Nanobody mutations at the surface of MepK

An arginine, with its long side chain and positively charged tip, sits beside a tyrosine in a surface loop of the target, the peptidoglycan L,D-endopeptidase MepK from Escherichia coli O6:H1. The binder is a nanobody with three binding loops, CDR1 to CDR3. Every complex here is a computed model, and every outcome is predicted rather than measured.

Target sequence: TLSTPRPRILTLNNLHTGESIKAEFFDGRGYIQEELAKLNHFFRDYRANKIKSIDPGLFDQLYRLQGLLGTRKPVQLISGYRSIDTNNELRARSRGVAKKSYHTKGQAMDFHIEGIALSNIRKAALSMRAGGVGYYPRSNFVHIDTGPARHW

Starting nanobody: EVQLVESGGGLVQPGGSLTLSCAASGFTISFQYMAWYRQAPGKKRELVAGISTNGSADYMDSVKGRFTISRDNAKNSVYLQMNSLRAEDTAVYYCATALFLHGRYYRVWGQGTLVTVSS

Modelled complex:
Amino acid sequence: TLSTPRPRILTLNNLHTGESIKAEFFDGRGYIQEELAKLNHFFRDYRANKIKSIDPGLFDQLYRLQGLLGTRKPVQLISGYRSIDTNNELRARSRGVAKKSYHTKGQAMDFHIEGIALSNIRKAALSMRAGGVGYYPRSNFVHIDTGPARHW
Amino acid sequence: EVQLVESGGGLVQPGGSLTLSCAASGFTISFQYMAWYRQAPGKKRELVAGISTNGSADYMDSVKGRFTISRDNAKNSVYLQMNSLRAEDTAVYYCATALFLHGRYYRVWGQGTLVTVSS
């Protein structure tokens, strides 16, 4: 075909709710609001059943990351939006949960991809310099966010 | 041993009601998102209802207003009240949750309980 901007599609499984989604959130010209709304619901705080608009830049980061990894495998979502109350509850039970988490802003996700080493996911995410990157091998996930570029 | 056991299925006429129960053992449901799924013959398993740790519930569109999910953390059990049953509700119903074990997330399923809606 002639050169045209490409649609951006994400396929994910939610490890806590068991839900699956395939969302074409960008059609080559702009974001598709109905698809973003489906992703916002999918990424909701499942503990509190609260929905927040997710920064579409997070979905773009994930799409770009899959391109770097050369994979179309579904992304295994562990955590998306966390309400303030949920984040505080998790902090009370774990020393590793930040008080001012980008999860509470709808700007972060924790995930892995089956069959792709976490270290490779981290390396690809770091190469993008698009936000925060956290590496949690014992919990089997990588964190990405749309905040300042930094890592831990 | 981690286990989920469903009960309460059976044959019911259209418009009837059933209450499904799911008893958990080997873990506490207190911090778990708990869910009911169903699988009709020849269909993929689908999420019917879920209940958050704080008791807030979410439902698939076709069952809203007819089904109610609830939890009793003290009895370590989850329930699905099904009212105004229709033929299309015929399925094996499964209780499920996710547990983090040995560095991995597992979806834990019960064996299922059959609900048949037929005149």
């Amino acid at each position: 075909t002639l050169s045209t901007p490409r649609p951006r599609i994400l396929t994910l499984n939610n490890l806590h709710t068991g839900e699956s989604i395939k969302a074409e959130f960008f059609d080559g010209r702009g974001y598709i609001q109905e698809e973003l709304a489906k992703l916002n619901h999918f990424f909701r705080d499942y503990r509190a059943n609260k929905i927040k608009s997710i920064d579409p830049g997070l979905f773009d980061q994930l799409y770009r990351l899959q391109g770097l990894l050369g994979t179309r495998k579904p992304v295994q979502l562990i955590s998306g939006y966390r309400s303030i109350d949920t984040n505080n509850e998790l902090r009370a039970r774990s020393r590793g949960v930040a008080k001012k988490s980008y999860h509470t802003k709808g700007q972060a996700m924790d995930f892995h991809i089956e069959g792709i080493a976490l270290s490779n996911i981290r390396k690809a995410a770091l190469s993008m310099r698009a936000g925060g990157v956290g590496y949690y091998p014992r919990s089997n996930f990588v964190h990405i966010d749309t905040g300042p570029a930094r890592h831990w | 041993e981690v286990q989920l056991v469903e009960s309460g299925g059976g044959l019911v006429q259209p418009g009837g009601s059933l209450t499904l129960s799911c008893a958990a053992s080997g873990f506490t449901i207190s911090f778990q998102y708990m869910a009911w799924y169903r699988q009709a013959p020849g269909k993929k398993r689908e999420l019917v209802a879920g209940i958050s740790t704080n008791g807030s519930a979410d439902y698939m569109d076709s069952v809203k207003g007819r089904f109610t999910i609830s939890r009793d953390n003290a009895k370590n059990s989850v329930y699905l009240q099904m009212n105004s049953l229709r033929a299309e509700d015929t399925a094996v119903y499964y209780c499920a949750t996710a547990l983090f074990l040995h560095g991995r997330y597992y979806r834990v399923w019960g064996q299922g309980t059959l609900v048949t809606v037929s005149s």

Numbering is sequential along each chain and follows no antibody scheme. Mutations are always in the binder. Each candidate is made from and compared with the parent, the best design so far.

1. Q: In CDR2, Ser52 hydrogen-bonds to the target's Tyr46 backbone and rests on Arg47, Asn54 lies against target Ala48, and the Ala57 backbone bonds to target Asn49. How does S52A/N54V/A57T fare? A: It scores far below the parent, with no reliable placement on the target. Losing the serine hydroxyl may contribute, but the three effects cannot be separated.

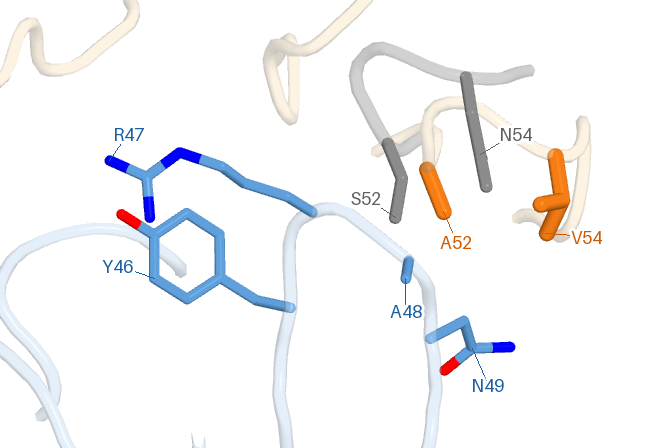
S52A and N54V near target Tyr46 to Asn49, with old side chains gray, new ones orange and target residues blue. These views use one predicted model apiece and draw its polar contacts as dashes; the text counts only contacts that most of the models share.

2. Q: What does N54E do, putting an acid where the binder's asparagine meets target Ala48? A: This candidate falls far below the parent, and its binding position is uncertain. A longer, charged side chain probably suits this spot poorly, since alanine offers nothing to offset the charge.

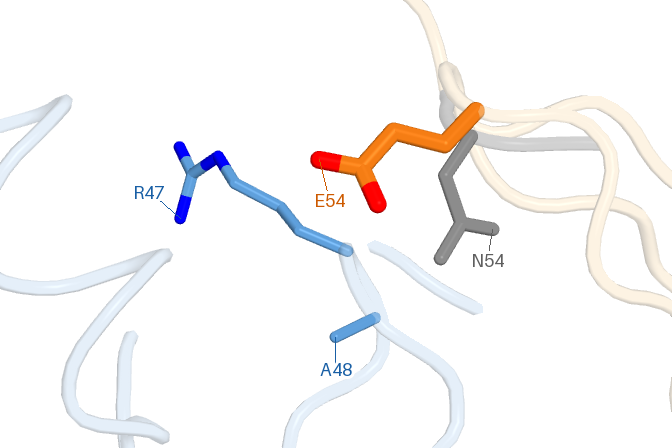
N54E beside target Arg47 and Ala48.

3. Q: Asp58 in CDR2 forms a salt bridge with target Arg44 and a hydrogen bond with His41, while lying near the target's negative Glu19. What comes of D58N? A: It scores about level with the parent, which stays. Asn58 only grazes target Glu19, Arg44 and Asn49. Binder Phe31 and Ser56 lose contacts, while the Gly103 backbone gains a bond to target Asn140. Relief from repulsion may balance the lost salt bridge.

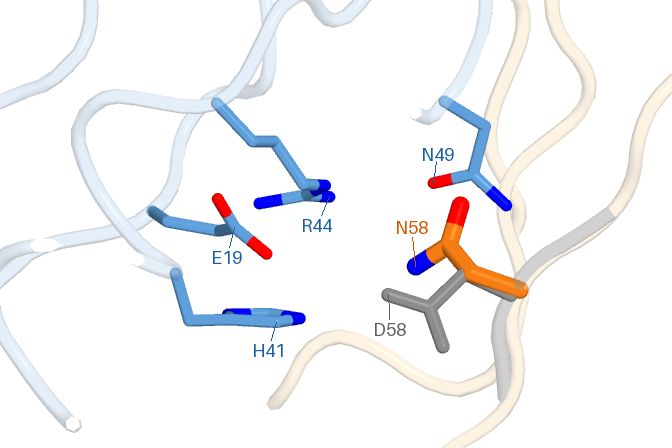
D58N among target Glu19, His41, Arg44 and Asn49.

4. Q: Arg107 in CDR3 hydrogen-bonds to the target backbone at Leu15 and His16. How does R107Q compare? A: The two score about the same, and the parent is kept. The nanobody docks differently, with Gln107 bonding to the backbone of target Asn49, so the tie does not show that glutamine can do the arginine's job.

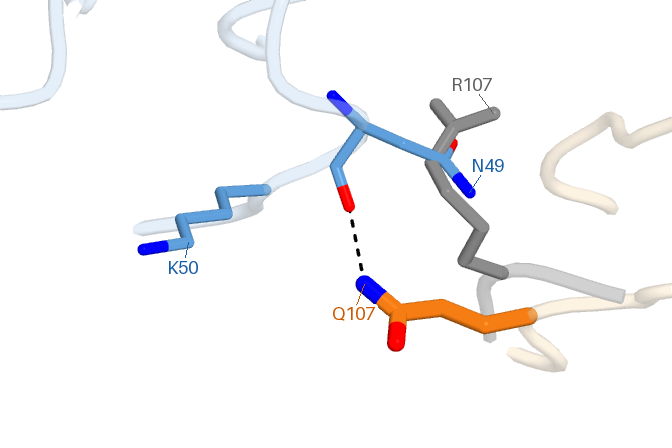
R107Q near target Asn49 and Lys50, with the old binder overlaid on the new pose.

5. Q: Phe31 in CDR1 leans on target Arg93, Phe100 in CDR3 covers target Ser139, and binder Arg107 bonds to the target backbone. What follows from F31Q/F100E/R107Y? A: The result is far below the parent, and no convincing complex emerges. Replacing two aromatic rings with polar groups plausibly costs packing, though the arginine's loss could also matter.

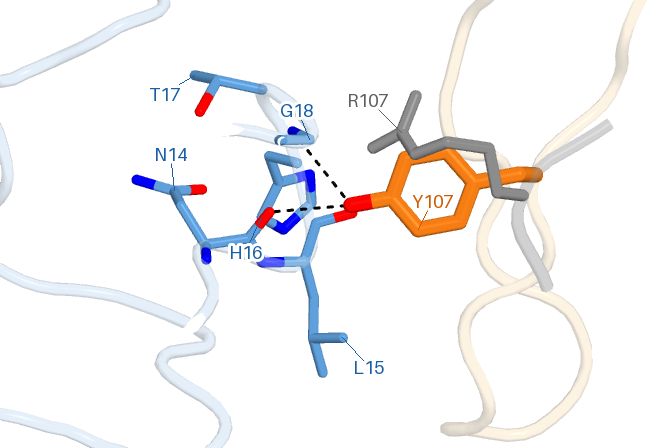
R107Y beside the target stretch from Asn14 to Gly18.

6. Q: Tyr33 in CDR1 sits against target Thr17 and Tyr46, binder Ser56 bonds to target Asn49, and Asp58 engages target His41 and Arg44. Where does Y33R/S56Q/D58L land? A: It lands far below the parent, without a dependable pose. One possible cause is that the new arginine brings positive charge near target Arg44 just as the binder's compensating acid disappears, but no mutation is tested alone.

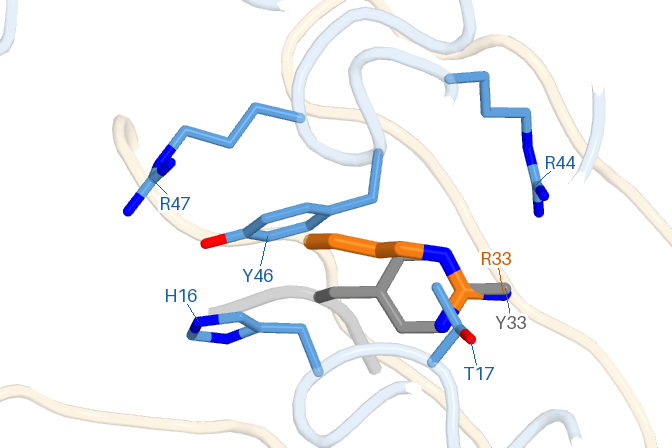
Y33R with target His16, Thr17, Arg44, Tyr46 and Arg47.

7. Q: Ile29 in CDR1 has no lasting target contact, Asn54 touches target Ala48, and Asp58 lies among target Glu19, His41 and Arg44. What is the effect of I29F/N54V/D58T? A: It scores above the parent and replaces it. Phe29 makes no steady contact, Val54 brushes target Arg47 and Ala48, and Thr58 hydrogen-bonds to target Arg44. Binder Tyr37, Ser52 and Arg107 each lose a bond to the target backbone. Threonine may help by engaging Arg44 without repelling Glu19, but the gain belongs to the three mutations together.

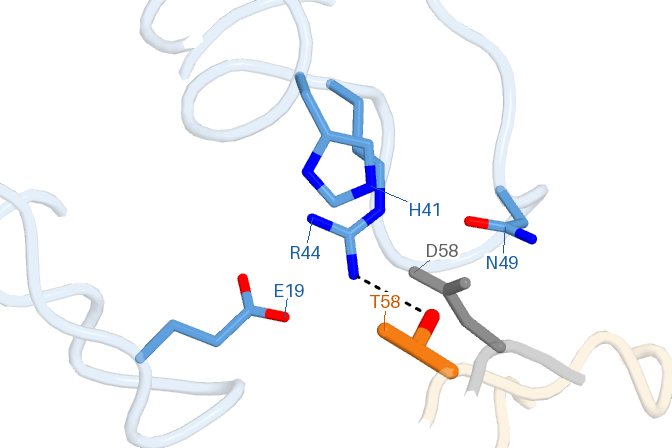
D58T with target Glu19, His41, Arg44 and Asn49.

8. Q: Ala57 in CDR2 now only skims target Asn49. What happens when A57G removes its methyl group? A: The candidate scores above the parent, and the mutation is carried forward. Gly57 has no persistent target contact, so contacts do not explain the gain. Glycine may allow a backbone shape that suits this loop.

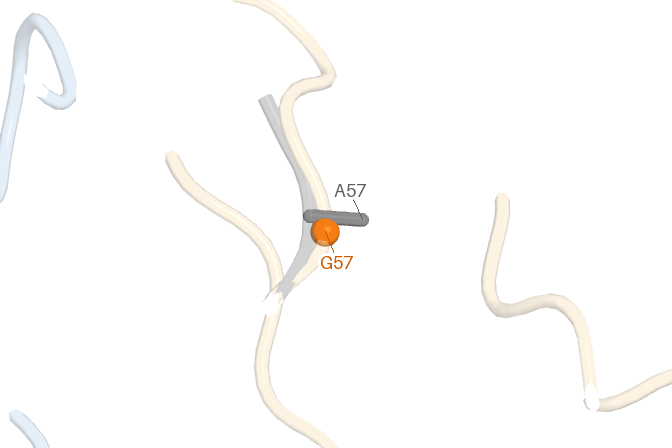
A57G, with no target residue close enough to be drawn.

9. Q: Binder Phe31 meets target Arg93, Tyr33 meets target Thr17 and Tyr46, and Gly103 in CDR3 lightly touches target Asn140. How does F31D/Y33Q/G103T do? A: It drops far below the parent and cannot be placed with confidence. Losing both CDR1 contact rings is a plausible cause, although threonine could also strain CDR3.

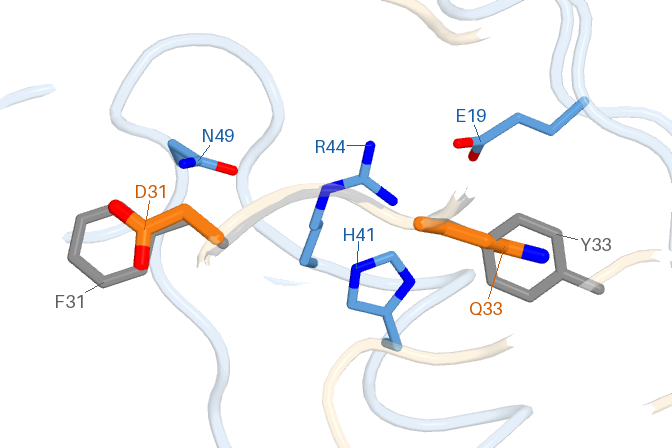
Y33Q and F31D with target Glu19, His41, Arg44 and Asn49, the old binder overlaid on the new pose.

10. Q: Ser52 in CDR2 is now in faint contact with target Tyr46, Arg47 and Asn49. What does S52Q bring? A: It puts the candidate far below the parent, with no trustworthy pose. Glutamine is polar too, but much longer, which suggests that room is limited where CDR2 meets this target loop.

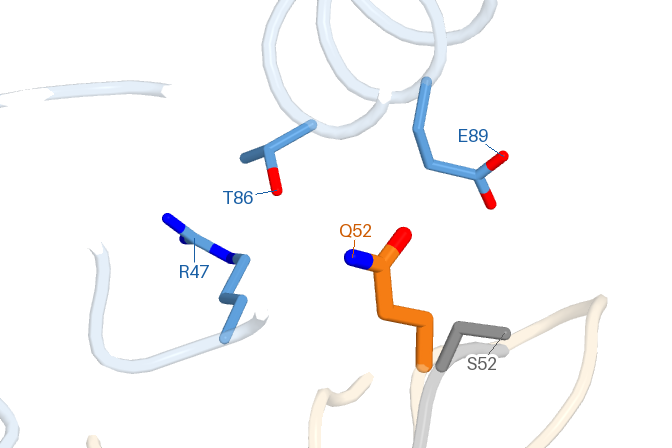
S52Q with target Arg47, Thr86 and Glu89, the old binder overlaid on the new pose.

11. Q: The ring of binder Phe31 lies against target Arg93. How does F31R score? A: It comes in slightly below the parent. Arg31 still packs against Arg93, but two positive charges are now close together. The retained packing may explain why the cost is small.

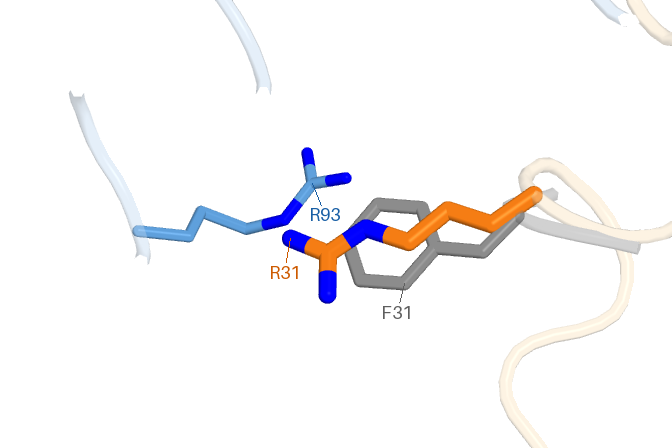
F31R beside target Arg93.

12. Q: Binder Arg107 holds a hydrogen bond to the backbone of target Leu15. What if R107D reverses its charge? A: The score is far below the parent's, and the docking is unresolved. Aspartate is short and, unlike arginine or glutamine, cannot donate a side-chain hydrogen bond to a backbone carbonyl, which may account for the drop.

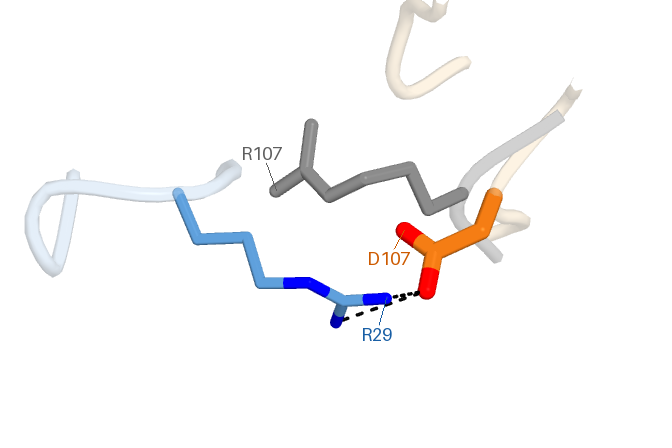
R107D near target Arg29, with the old binder overlaid on the new pose.

13. Q: In this parent, Thr58 makes only glancing contact with target Glu19, His41, Arg44 and Asn49. Where does T58N stand? A: It scores roughly even with the parent and is not adopted. Asn58 hydrogen-bonds to target Asn49 with no evident benefit. This position appears to accept several small polar side chains.

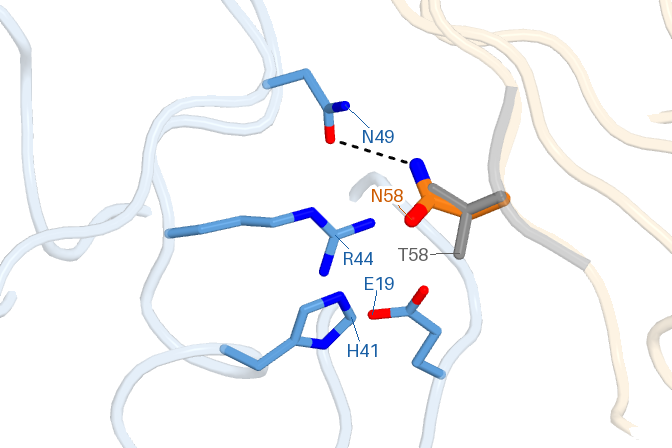
T58N among target Glu19, His41, Arg44 and Asn49.

14. Q: Tyr105 in CDR3 nestles against target Leu15, His16 and Ile78 and hydrogen-bonds to that histidine. Binder Ser52 grazes the target's Arg47 loop, and Gly103 its Asn140. What does S52I/G103H/Y105L do? A: It scores far below the parent, leaving no reliable contacts to read. Crowding at position 52 would fit the S52Q result, but added bulk at 103 or the lost tyrosine could contribute.

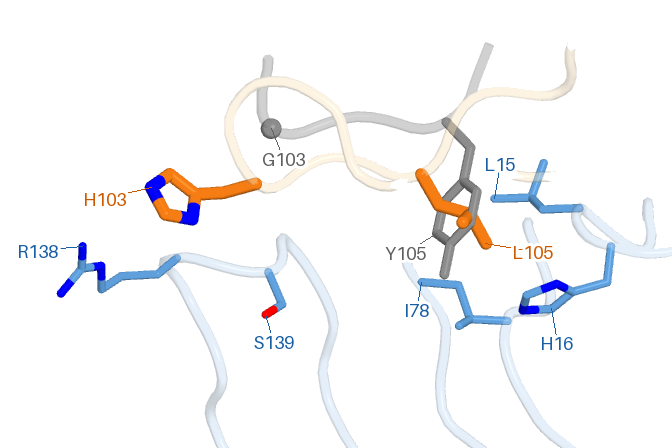
Y105L and G103H with target Leu15, His16, Ile78, Arg138 and Ser139.

15. Q: Binder Phe31 has target Arg93 as its packing partner. What comes of F31W? A: Scoring slightly above the parent, this candidate takes its place. Trp31 keeps Arg93 and also reaches target Arg47, Glu89 and Leu90. The larger ring seems to span the target's loop and helix, offering a flat face to the nonpolar parts of their side chains.

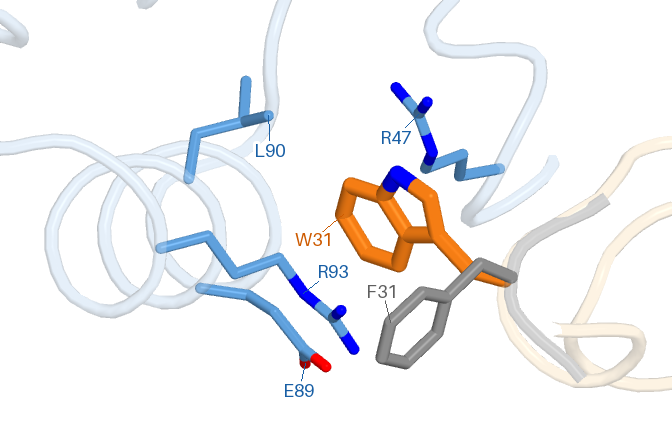
F31W with target Arg47, Glu89, Leu90 and Arg93.

16. Q: Val54 in CDR2 now rests on target Ala48. How does V54S compare? A: It scores about the same, so valine stays. Ser54 just brushes target Arg47 and Ala48, and binder Trp31 loses its packing with target Arg47, Glu89 and Leu90. Position 54 seems to tolerate compact neutral residues, and the extra tryptophan contacts may be worth little.

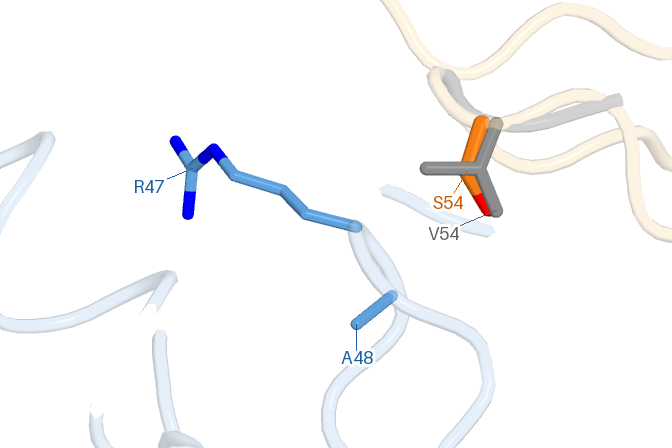
V54S beside target Arg47 and Ala48.

17. Q: Binder Trp31 touches target Arg47, Glu89, Leu90 and Arg93. What is the effect of W31G? A: The candidate scores below the parent. Gly31 holds no steady contact, and new hydrogen bonds from binder Tyr33 to target Arg44 and from the Gly103 backbone to target Asn140 do not compensate. Packing against Arg93, which tryptophan, phenylalanine and arginine all provide, probably matters.

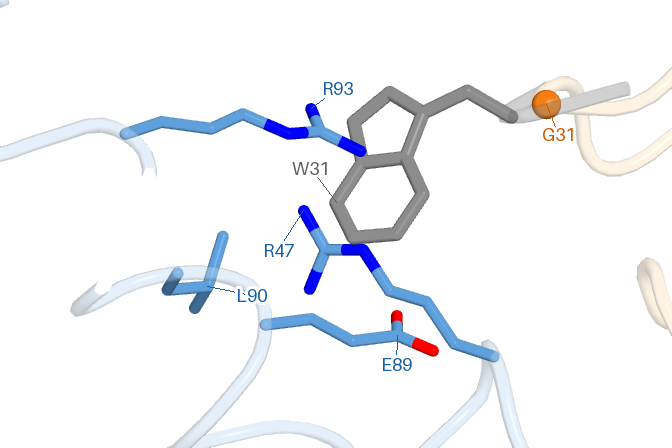
W31G with target Arg47, Glu89, Leu90 and Arg93.

18. Q: Phe100 in CDR3 lies over target Ser139. How does F100N fare? A: Its score is below the parent's. Asn100 scarcely reaches Ser139, although binder Ala98 gains packing with target His16 and Arg107 regains a bond to that residue's backbone. The broad ring likely covers surface that a small amide cannot.

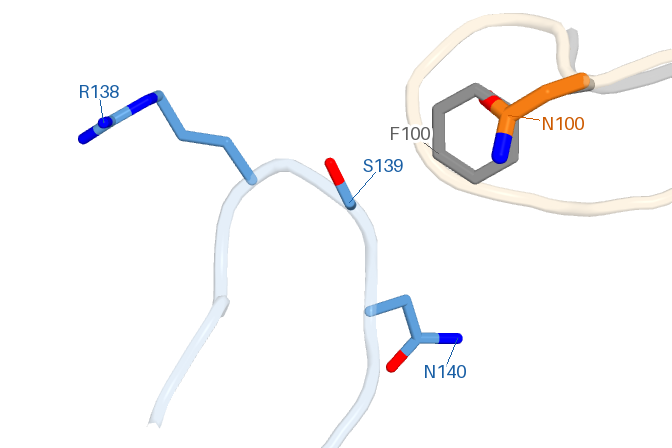
F100N near target Arg138, Ser139 and Asn140.

19. Q: Thr53 in CDR2 packs against target Arg47 and hydrogen-bonds to its backbone through both main chain and side chain. What does T53E do? A: It probably scores below the parent, which is kept. Glu53 still packs against Arg47 and forms salt bridges with it and target Arg93. However, the backbone bonds disappear, and binder Trp31 loses contact with target Arg47, Glu89 and Leu90. Charge pairing may not repay the loss of a close backbone fit.

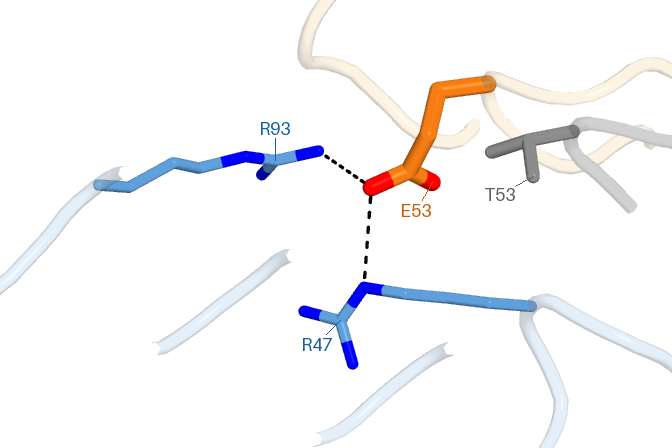
T53E with target Arg47 and Arg93.

The best design overall is candidate 15, which carries I29F/F31W/N54V/A57G/D58T. It scores far above the starting nanobody, and its interface is modelled with confidence.

Final sequence: EVQLVESGGGLVQPGGSLTLSCAASGFTFSWQYMAWYRQAPGKKRELVAGISTVGSGTYMDSVKGRFTISRDNAKNSVYLQMNSLRAEDTAVYYCATALFLHGRYYRVWGQGTLVTVSS

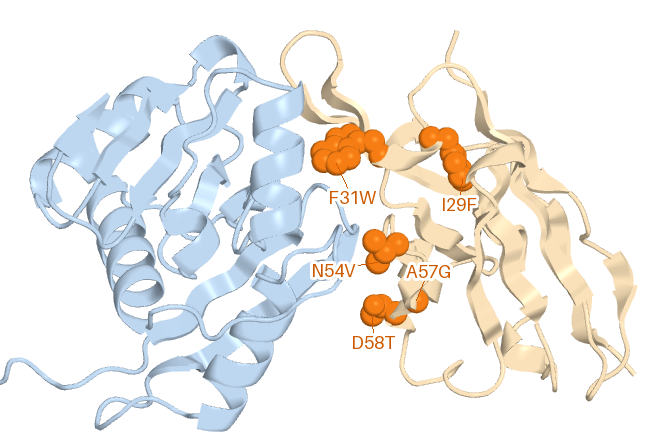
The final complex, with the target pale blue, the binder pale orange and side chains that differ from the start as orange spheres.

Against this target, the predictions favor aromatic packing from CDR1 and CDR3. Binder position 31 prefers a large ring against target Arg93, with tryptophan slightly ahead of phenylalanine, and position 100 prefers phenylalanine to asparagine over target Ser139. Binder Tyr33 covers target Thr17 and Tyr46, and Tyr105 covers target Leu15, His16 and Ile78, though neither is mutated alone. Binder Arg107 donates a hydrogen bond to the target's Leu15 backbone. The final model also has two untested contacts: a salt bridge from binder Arg104 to target Glu114, and framework Leu47 against target Glu19.

In CDR2, along the target loop around Arg47, the predictions favor small, uncharged residues: serine at 52, probably threonine at 53, valine or serine at 54, glycine at 57, and threonine or asparagine at 58. They disfavor a longer side chain at 52, an acid at 54 or 107, the loss of the rings at 31 or 100 and, mildly, a positive charge at 31. Although the site is rich in arginine, no candidate that adds an acid improves predicted binding.